The starting design is an antibody Fv set against an Asp23/Gls24 family envelope stress response protein from Paenibacillus. All structures and binding effects here are computed, and none has been tested by experiment.

Target: MMIQTSEGKVSISNQVITKITEKALRDIEGIRVVTGGLNDILSQLSSSRQSKGITIHRLDAVTNVELRIIVDYGVKIHQVCRELQQRVKNLIENITGSSIGEIFVKVEGIALD

Starting design: VH: EVQLVQSGPELKKPGASVKVSCKASGYNIAESIINWVRQAPGQGLEWMGWILGLIDQTTYADDFKGRFVFSLDTSVSTAYLQISSLKAEDTAVYYCERYSPESNWGQGTLVTVSS VL: DIQVTQSPSSLSASVGDRVTITCITSTDIGNALNWYQQKPGKVPKLLISGASTLQPGVPSRFSGSGSGTDFTLTISSLQPEDVATYYCLQFFDDTMTFGQGTKVEIK

The two are predicted to dock like this:
């Protein structure tokens, strides 16, 4: 029986990419990752904790990252999203030596606190 | 300029421990993968594993799970390789390498284990 | 761990000869393979990343090709300064594996 893995067959594992992306998110002021609700509870019940607003999409050796965020009131949304995309892409590519595809940012709300 | 400077050669007896240091300059040591690579005399390169400080993660090759421990001290920009319970077959040059975005190698540290 | 078989283990060729070195991996690794050169008494140096991308400062006589499981390093016209041992490195997923090396000498 051969080695069978449905995840991690590309140049870097989803777990490592998710951890790098989480660090990049912490570096940018005015945003927070979407958390809570049923999705957060289901993530805690599964053996993986990497999908708190971060989704890794792999197709034909192209890795894309989807980010679901909430922005703080008053931030320049386009500027913050572009900064986030650039930071995530640069970190992943510099650390892994591998090209990454698209970084999709979905703004799901504005925080007033 | 990125540089990795390793500690000097070590002569050890079987059963002892050794700690090899790898001091980085010119970049943030935590934001790159640091490989550890072994080369026994007259032999090829062996990948031992890597450490990535940004996410507090180490990964070891199967043959190096156990007596070999990687660590990182970001306050002094230094990576460490500790080898416990040294055996004669551990005699080798040990390299640290910044894997990416550019490949930068330390000069190597000869560890000699003999009775 | 992914196994890497590198061949030949050594070769001897004349200046100007075309030299071919092969690495074969136990599983499909896409293009996740690097080539390194180690000259006698020196530390290794990255020549080619991602199977085919030549690093800055590396002479154009070096080229890499292949994907999946079969990879080739080619020196189109061997020069005296190319005397070295060459290694491939697979870096698929979170693990890495060096080939056993190919020692290249001048006749």
């Amino acid at each position: 029986m051969m080695i069978q893995t449905s995840e991690g067959k590309v140049s870097i594992s989803n777990q490592v990419i998710t951890k790098i992306t989480e660090k990049a998110l912490r570096d940018i002021e005015g945003i927070r990752v979407v958390t809570g609700g049923l999705n957060d509870i289901l993530s805690q019940l599964s053996s993986s904790r990497q999908s708190k607003g971060i989704t890794i999409h792999r197709l034909d050796a192209v890795t894309n990252v989807e980010l679901r965020i909430i922005v703080d009131y008053g931030v320049k949304i386009h500027q913050v999203c572009r900064e986030l995309q650039q930071r995530v892409k640069n970190l992943i590519e510099n650390i892994t030596g591998s090209s990454i595809g698209e970084i999709f940012v979905k703004v799901e709300g504005i925080a007033l606190d | 300029e990125v540089q990795l400077v390793q500690s000097g050669p070590e002569l050890k007896k079987p059963g002892a421990s050794v700690k090899v240091s790898c001091k980085a300059s010119g970049y943030n040591i935590a934001e790159s993968i640091i490989n550890w690579v072994r080369q026994a005399p007259g032999q090829g390169l062996e990948w031992m594993g890597w450490i990535l400080g940004l996410i507090d993660q180490t990964t070891y090759a199967d043959d190096f799970k156990g007596r070999f421990v990687f660590s990182l001290d970001t306050s002094v920009s230094t990576a460490y390789l500790q080898i416990s319970s040294l055996k004669a077959e551990d005699t080798a040059v040990y390299y640290c390498e910044r894997y990416s975005p550019e490949s930068n190698w330390g000069q190597g540290t000869l560890v000699t284990v003999s009775s | 761990d992914i196994q890497v078989t590198q061949s030949p283990s050594s070769l001897s060729a004349s200046v100007g000869d075309r030299v071919t070195i092969t690495c074969i991996t136990s599983t499909d690794i896409g293009n996740a393979l690097n080539w390194y050169q180690q000259k006698p008494g020196k530390v290794p140096k990255l020549l080619i990343s991602g199977a085919s991308t030549l690093q800055p400062g590396v002479p154009s006589r070096f080229s890499g090709s292949g994907s999946g499981t079969d990879f080739t390093l080619t020196i189109s016209s061997l020069q005296p300064e190319d005397v070295a041992t060459y290694y491939c490195l697979q870096f698929f997923d979170d693990t890495m594996t060096f080939g056993q090396g190919t020692k290249v000498e001048i006749k």

Numbering is sequential along each chain; H: and L: mark the heavy and light chains, and target residues have no prefix.

The heavy chain lies across target helices. H:I33 and H:L52 meet I95, H:L54 covers I20, K23 and L91, and H:I55 rests against K19 and I20. H:E31 forms a salt bridge with R87, and H:Q57 hydrogen-bonds to K19. In CDR-H3, H:S100 bonds to the backbone of N94 and G97, while H:P101 leans on N94. CDR-L3 follows a target loop, with L:F92 against K9, L:D93 pairing backbones with S11, and L:D94 bonding to S13.

With H:I33Q, computed binding goes down sharply. The CDR-H1 isoleucine sits against I95, whereas the glutamine mutant cannot be placed reliably on the target. A polar amide probably suits this hydrophobic spot poorly.

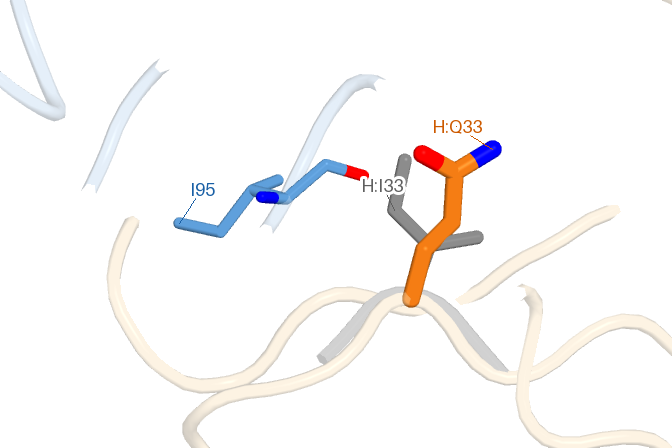
H:I33Q near I95, overlaid on the parent's pose, with the old side chain gray, the new one orange and target residues blue. Each close-up shows one of several predicted models, with close polar atoms joined by dashes; only those that persist from model to model count as bonds in the text.

H:P101T is predicted to weaken binding. Proline's contact with N94 gives way to a glancing approach to E93 and N94, and neighboring H:S100 loses its bonds to the N94 and G97 backbone. The rigid ring may hold CDR-H3 in shape for those bonds.

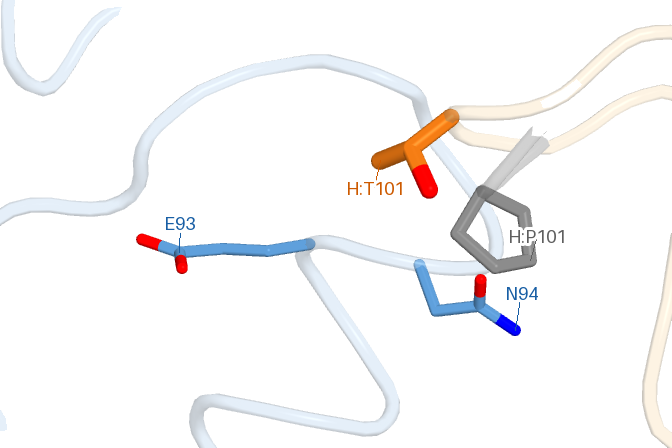
H:P101T beside E93 and N94.

For L:F91S, predicted binding is stronger. The CDR-L3 phenylalanine only grazes S11, while serine makes a backbone hydrogen bond to it, and H:L52 gains contact with I20. Shedding the ring plausibly lets the loops settle closer. This mutant becomes the parent sequence.

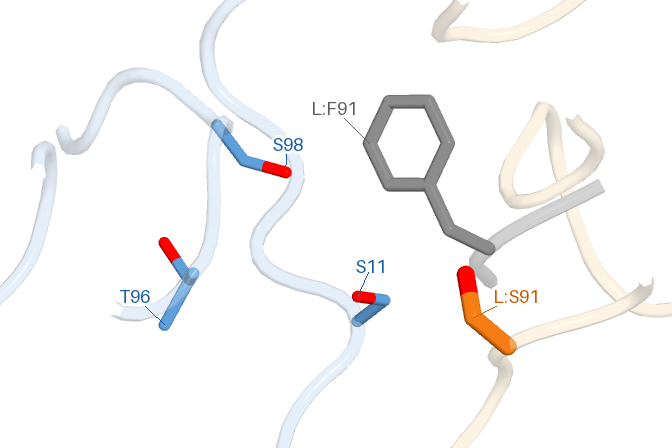
L:F91S with S11, T96 and S98.

L:D94N is inferior by the score. Asparagine keeps the hydrogen bonds to the S13 backbone and side chain but loses aspartate's close packing there. The contact change is small, so the missing charge may also matter.

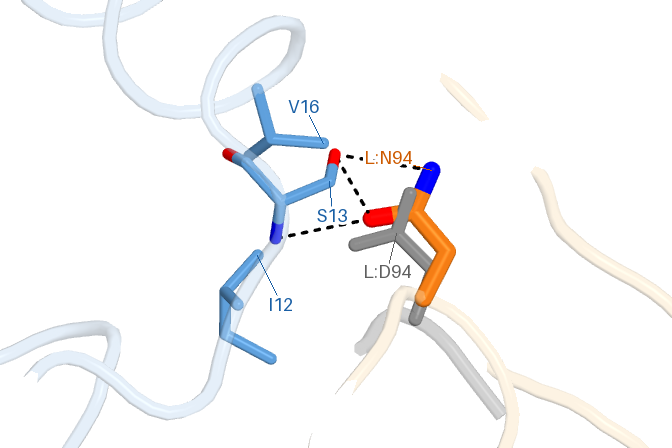
L:D94N with I12, S13 and V16.

H:P101F is predicted to diminish binding greatly. Phenylalanine lies against E93, G97 and S98 instead of N94, and H:S100 loses its bond to G97. Threonine cost that bond too, supporting a role for proline in positioning its neighbor.

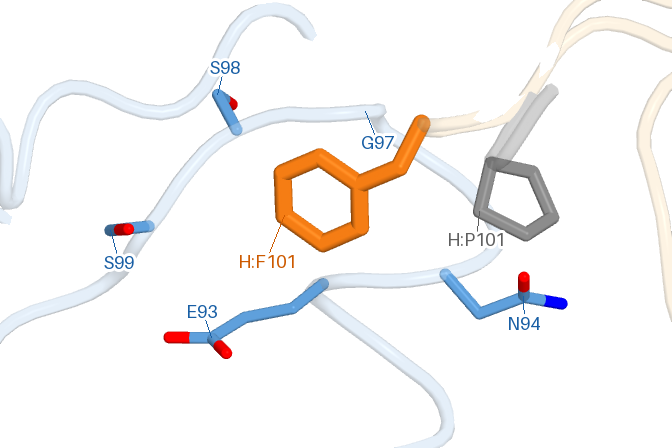
H:P101F among E93, N94, G97 and S98.

Predicted binding is much weaker with H:I55Q. The CDR-H2 isoleucine's fit against K19 and I20 is replaced by an uncertain placement of the whole antibody. Although lysine ends in a charge, its hydrocarbon stem and I20 likely prefer a nonpolar partner.

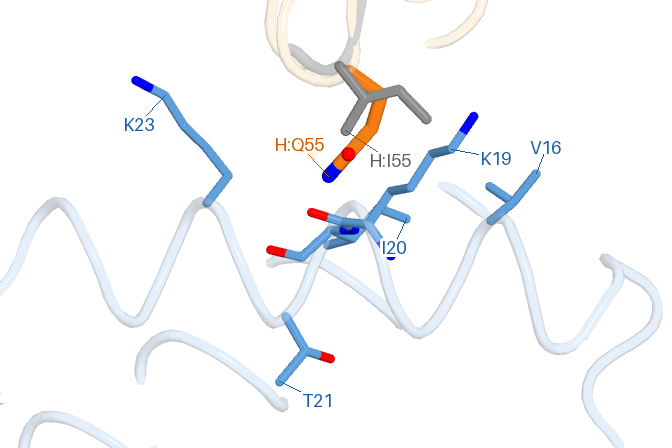
H:I55Q overlaid on the parent's pose, near V16, K19, I20 and K23.

L:A32F is predicted to boost binding. In CDR-L1, alanine hardly reaches S11, but phenylalanine spreads over G8, V10 and S11, apparently filling spare room. The pose shifts, bringing H:Y99 against K9 and V10 with a hydrogen bond to the K9 backbone. The mutation is carried forward in the parent sequence.

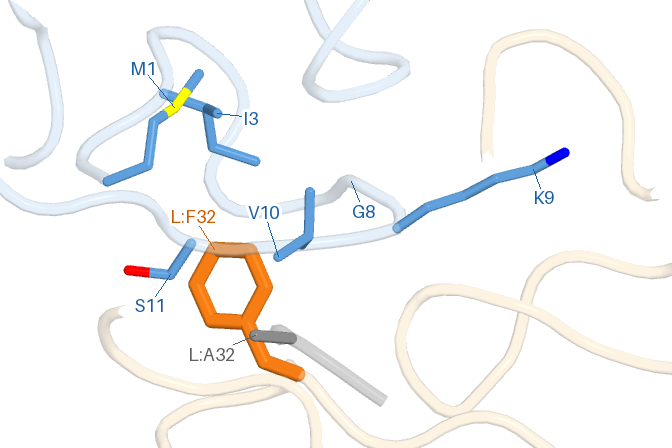
L:A32F along G8, K9, V10 and S11.

With L:D93G, computed binding goes down. The backbone pairing with S11 survives, but the pose moves and H:Y99 leaves K9 and V10. Meanwhile L:F32 reaches K9 and L:S91 gains a backbone bond to S11. Glycine may make CDR-L3 too flexible.

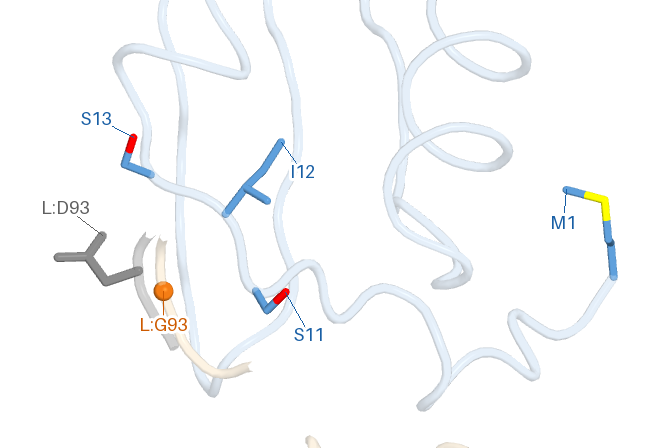
L:D93G beside S11, I12 and S13.

L:F92Y is predicted to weaken binding. In the current pose, either ring only brushes S11, and the added hydroxyl finds no target partner. The contacts do not explain the decline.

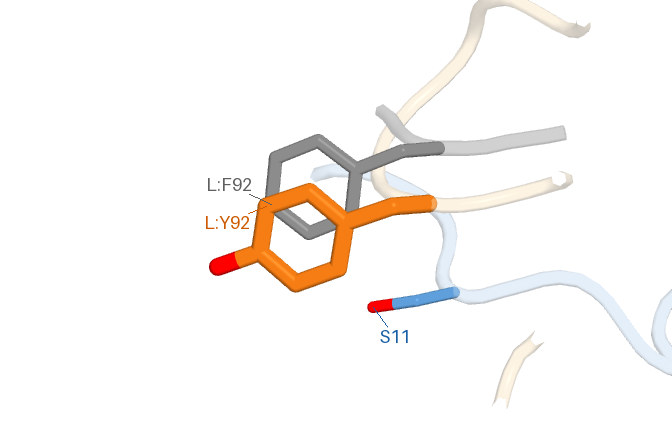
L:F92Y near S11.

For L:F32V, predicted binding is weaker. Valine keeps S11 but gives up G8 and V10. The pose shifts and H:Y99 loses its hold on K9 and V10, although H:I33 now meets I12 and L:F92 meets K9. Like alanine, valine seems too small to span this loop.

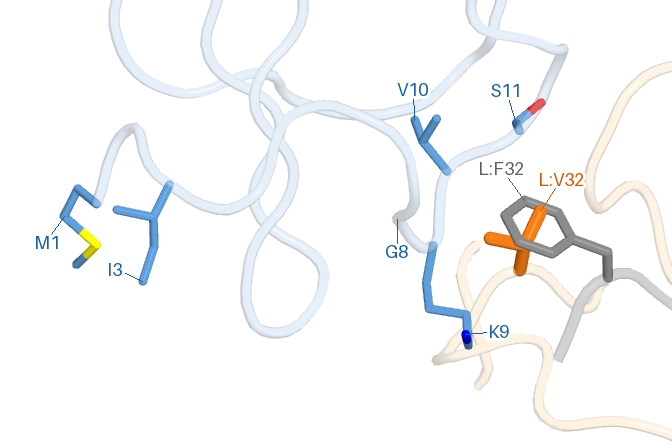
L:F32V with G8, K9, V10 and S11.

L:F32W is far inferior by the score. Tryptophan keeps V10 and S11, trading G8 for K9 and S98. L:S91 gains a backbone bond to S11, but H:Y99 and H:P101 lose their hydrogen bonds to K9, and H:Y99 leaves V10. The double ring probably crowds a space that phenylalanine fits.

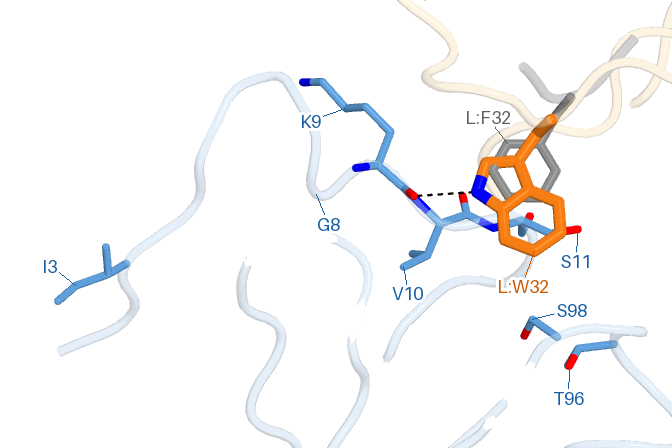
L:F32W among G8, K9, V10, S11 and S98.

H:S100G makes computed binding go down steeply. Serine's bonds to the N94 and G97 backbone vanish, leaving only faint contact with N94, I95 and G97. In the shifted pose, H:P101 meets G97 and L:F92 meets K9, while H:Y99 loses K9 and V10. The hydroxyl likely anchors CDR-H3 at the helix end.

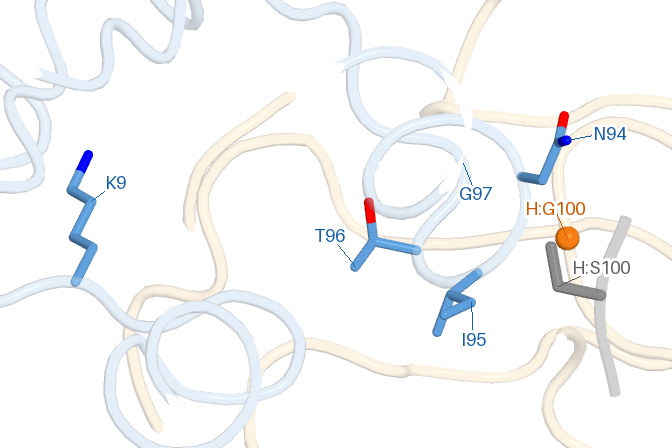
H:S100G near N94, I95 and G97.

H:I33V is predicted to diminish binding substantially. Valine, one carbon smaller, scarcely reaches I95. Taken with the glutamine mutant, this suggests that the position needs both nonpolar character and enough length.

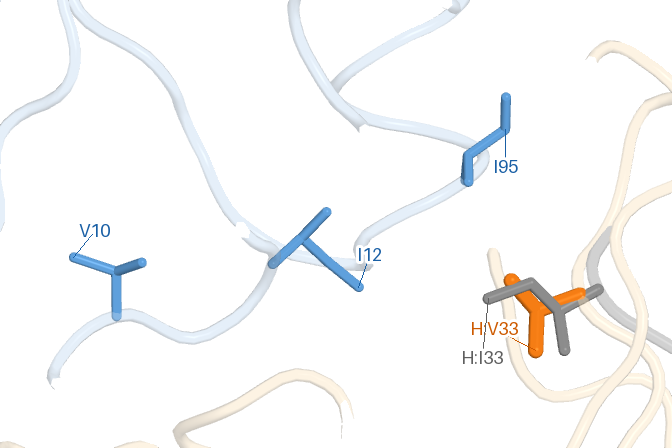
H:I33V with V10, I12 and I95.

With L:G50Y, predicted binding is much weaker. The CDR-L2 glycine just skirts G8, whereas tyrosine bonds to the backbone of T96, G97 and S98 and presses against the last two. The pose shifts, L:F32 picks up K9, and H:Y99 loses K9 and V10. Despite its new bonds, the bulky ring may force a poorer overall fit.

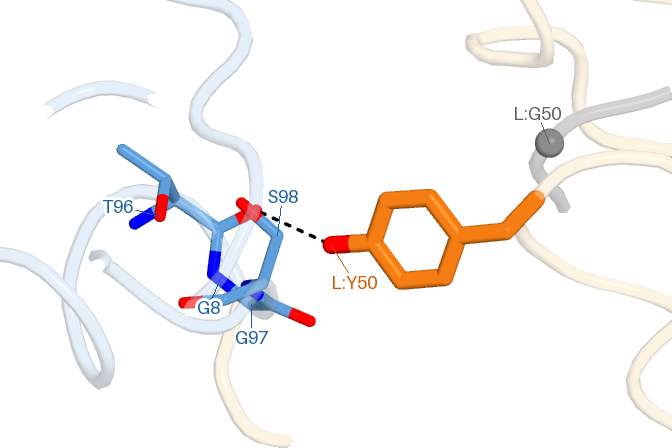
L:G50Y with G8, T96, G97 and S98.

H:L54E is inferior by the score. Glutamate retains K23 and L91 and forms a salt bridge with R87, but loses I20 and lies near the like-charged D27. H:E31 loses R87 and L91, and H:L52 loses I20. The salt bridge thus merely changes hands, probably at the cost of repulsion and hydrophobic contact.

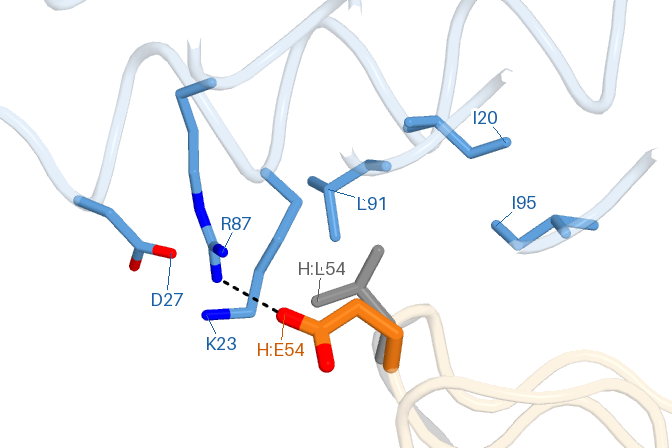
H:L54E among I20, K23, D27, R87 and L91.

H:Y99V is predicted to strengthen binding. Valine keeps V10 while giving up tyrosine's contact and backbone bond with K9, and L:S91 loses its packing against V10. These losses do not explain the gain, though a compact side chain may accommodate the target loop more easily. Tyrosine's contacts, lost in several earlier mutants, therefore need not have caused their declines. This mutation is kept.

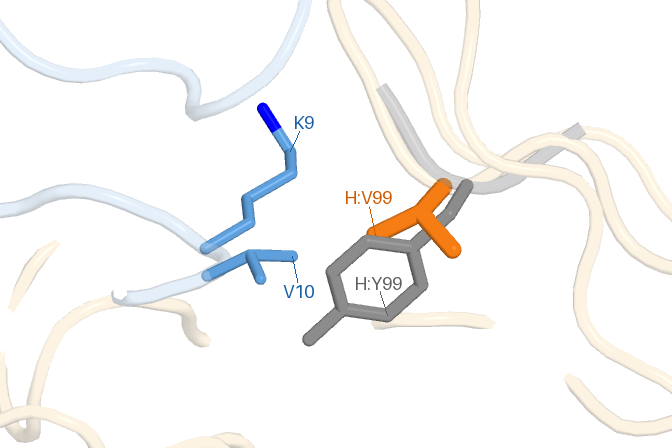
H:Y99V beside K9 and V10.

The best design overall is L:F91S + L:A32F + H:Y99V, with a confidently modeled interface and predicted binding far stronger than at the start.

Final design: VH: EVQLVQSGPELKKPGASVKVSCKASGYNIAESIINWVRQAPGQGLEWMGWILGLIDQTTYADDFKGRFVFSLDTSVSTAYLQISSLKAEDTAVYYCERVSPESNWGQGTLVTVSS VL: DIQVTQSPSSLSASVGDRVTITCITSTDIGNFLNWYQQKPGKVPKLLISGASTLQPGVPSRFSGSGSGTDFTLTISSLQPEDVATYYCLQSFDDTMTFGQGTKVEIK

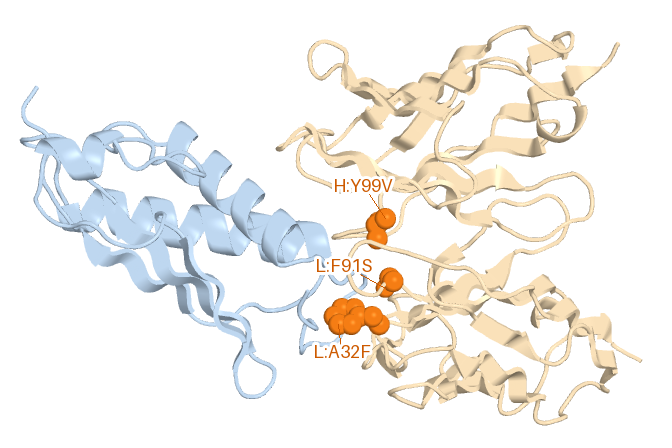
The final complex, with the target pale blue, the binder pale orange and the changed side chains as orange spheres.

On the target's helices, the predictions favor nonpolar side chains with sufficient reach: H:I33 and H:L52 at I95, and H:L54 and H:I55 across K19, I20, K23 and L91. H:E31 and H:Q57 supply polar partners for R87 and K19. At the helix end, they favor the H:S100 hydroxyl facing the N94 and G97 backbone, with rigid H:P101 beside it.

Along the loop from G8 to S13, they favor a single aromatic ring in L:F32, compact H:V99 against V10, and small L:S91, which joins L:D93 and L:D94 in backbone bonding to S11. L:D94 also holds S13, while L:N34, L:L46 and L:S49 engage K9.

They disfavor polar replacements on the hydrophobic patch, an acid near D27, glycine at H:100 or L:93, and extra bulk at L:50, H:101 or beyond phenylalanine at L:32. Even the conservative L:D94N and L:F92Y lower predicted binding, and added contacts appear to help only when the surrounding interface can accommodate them.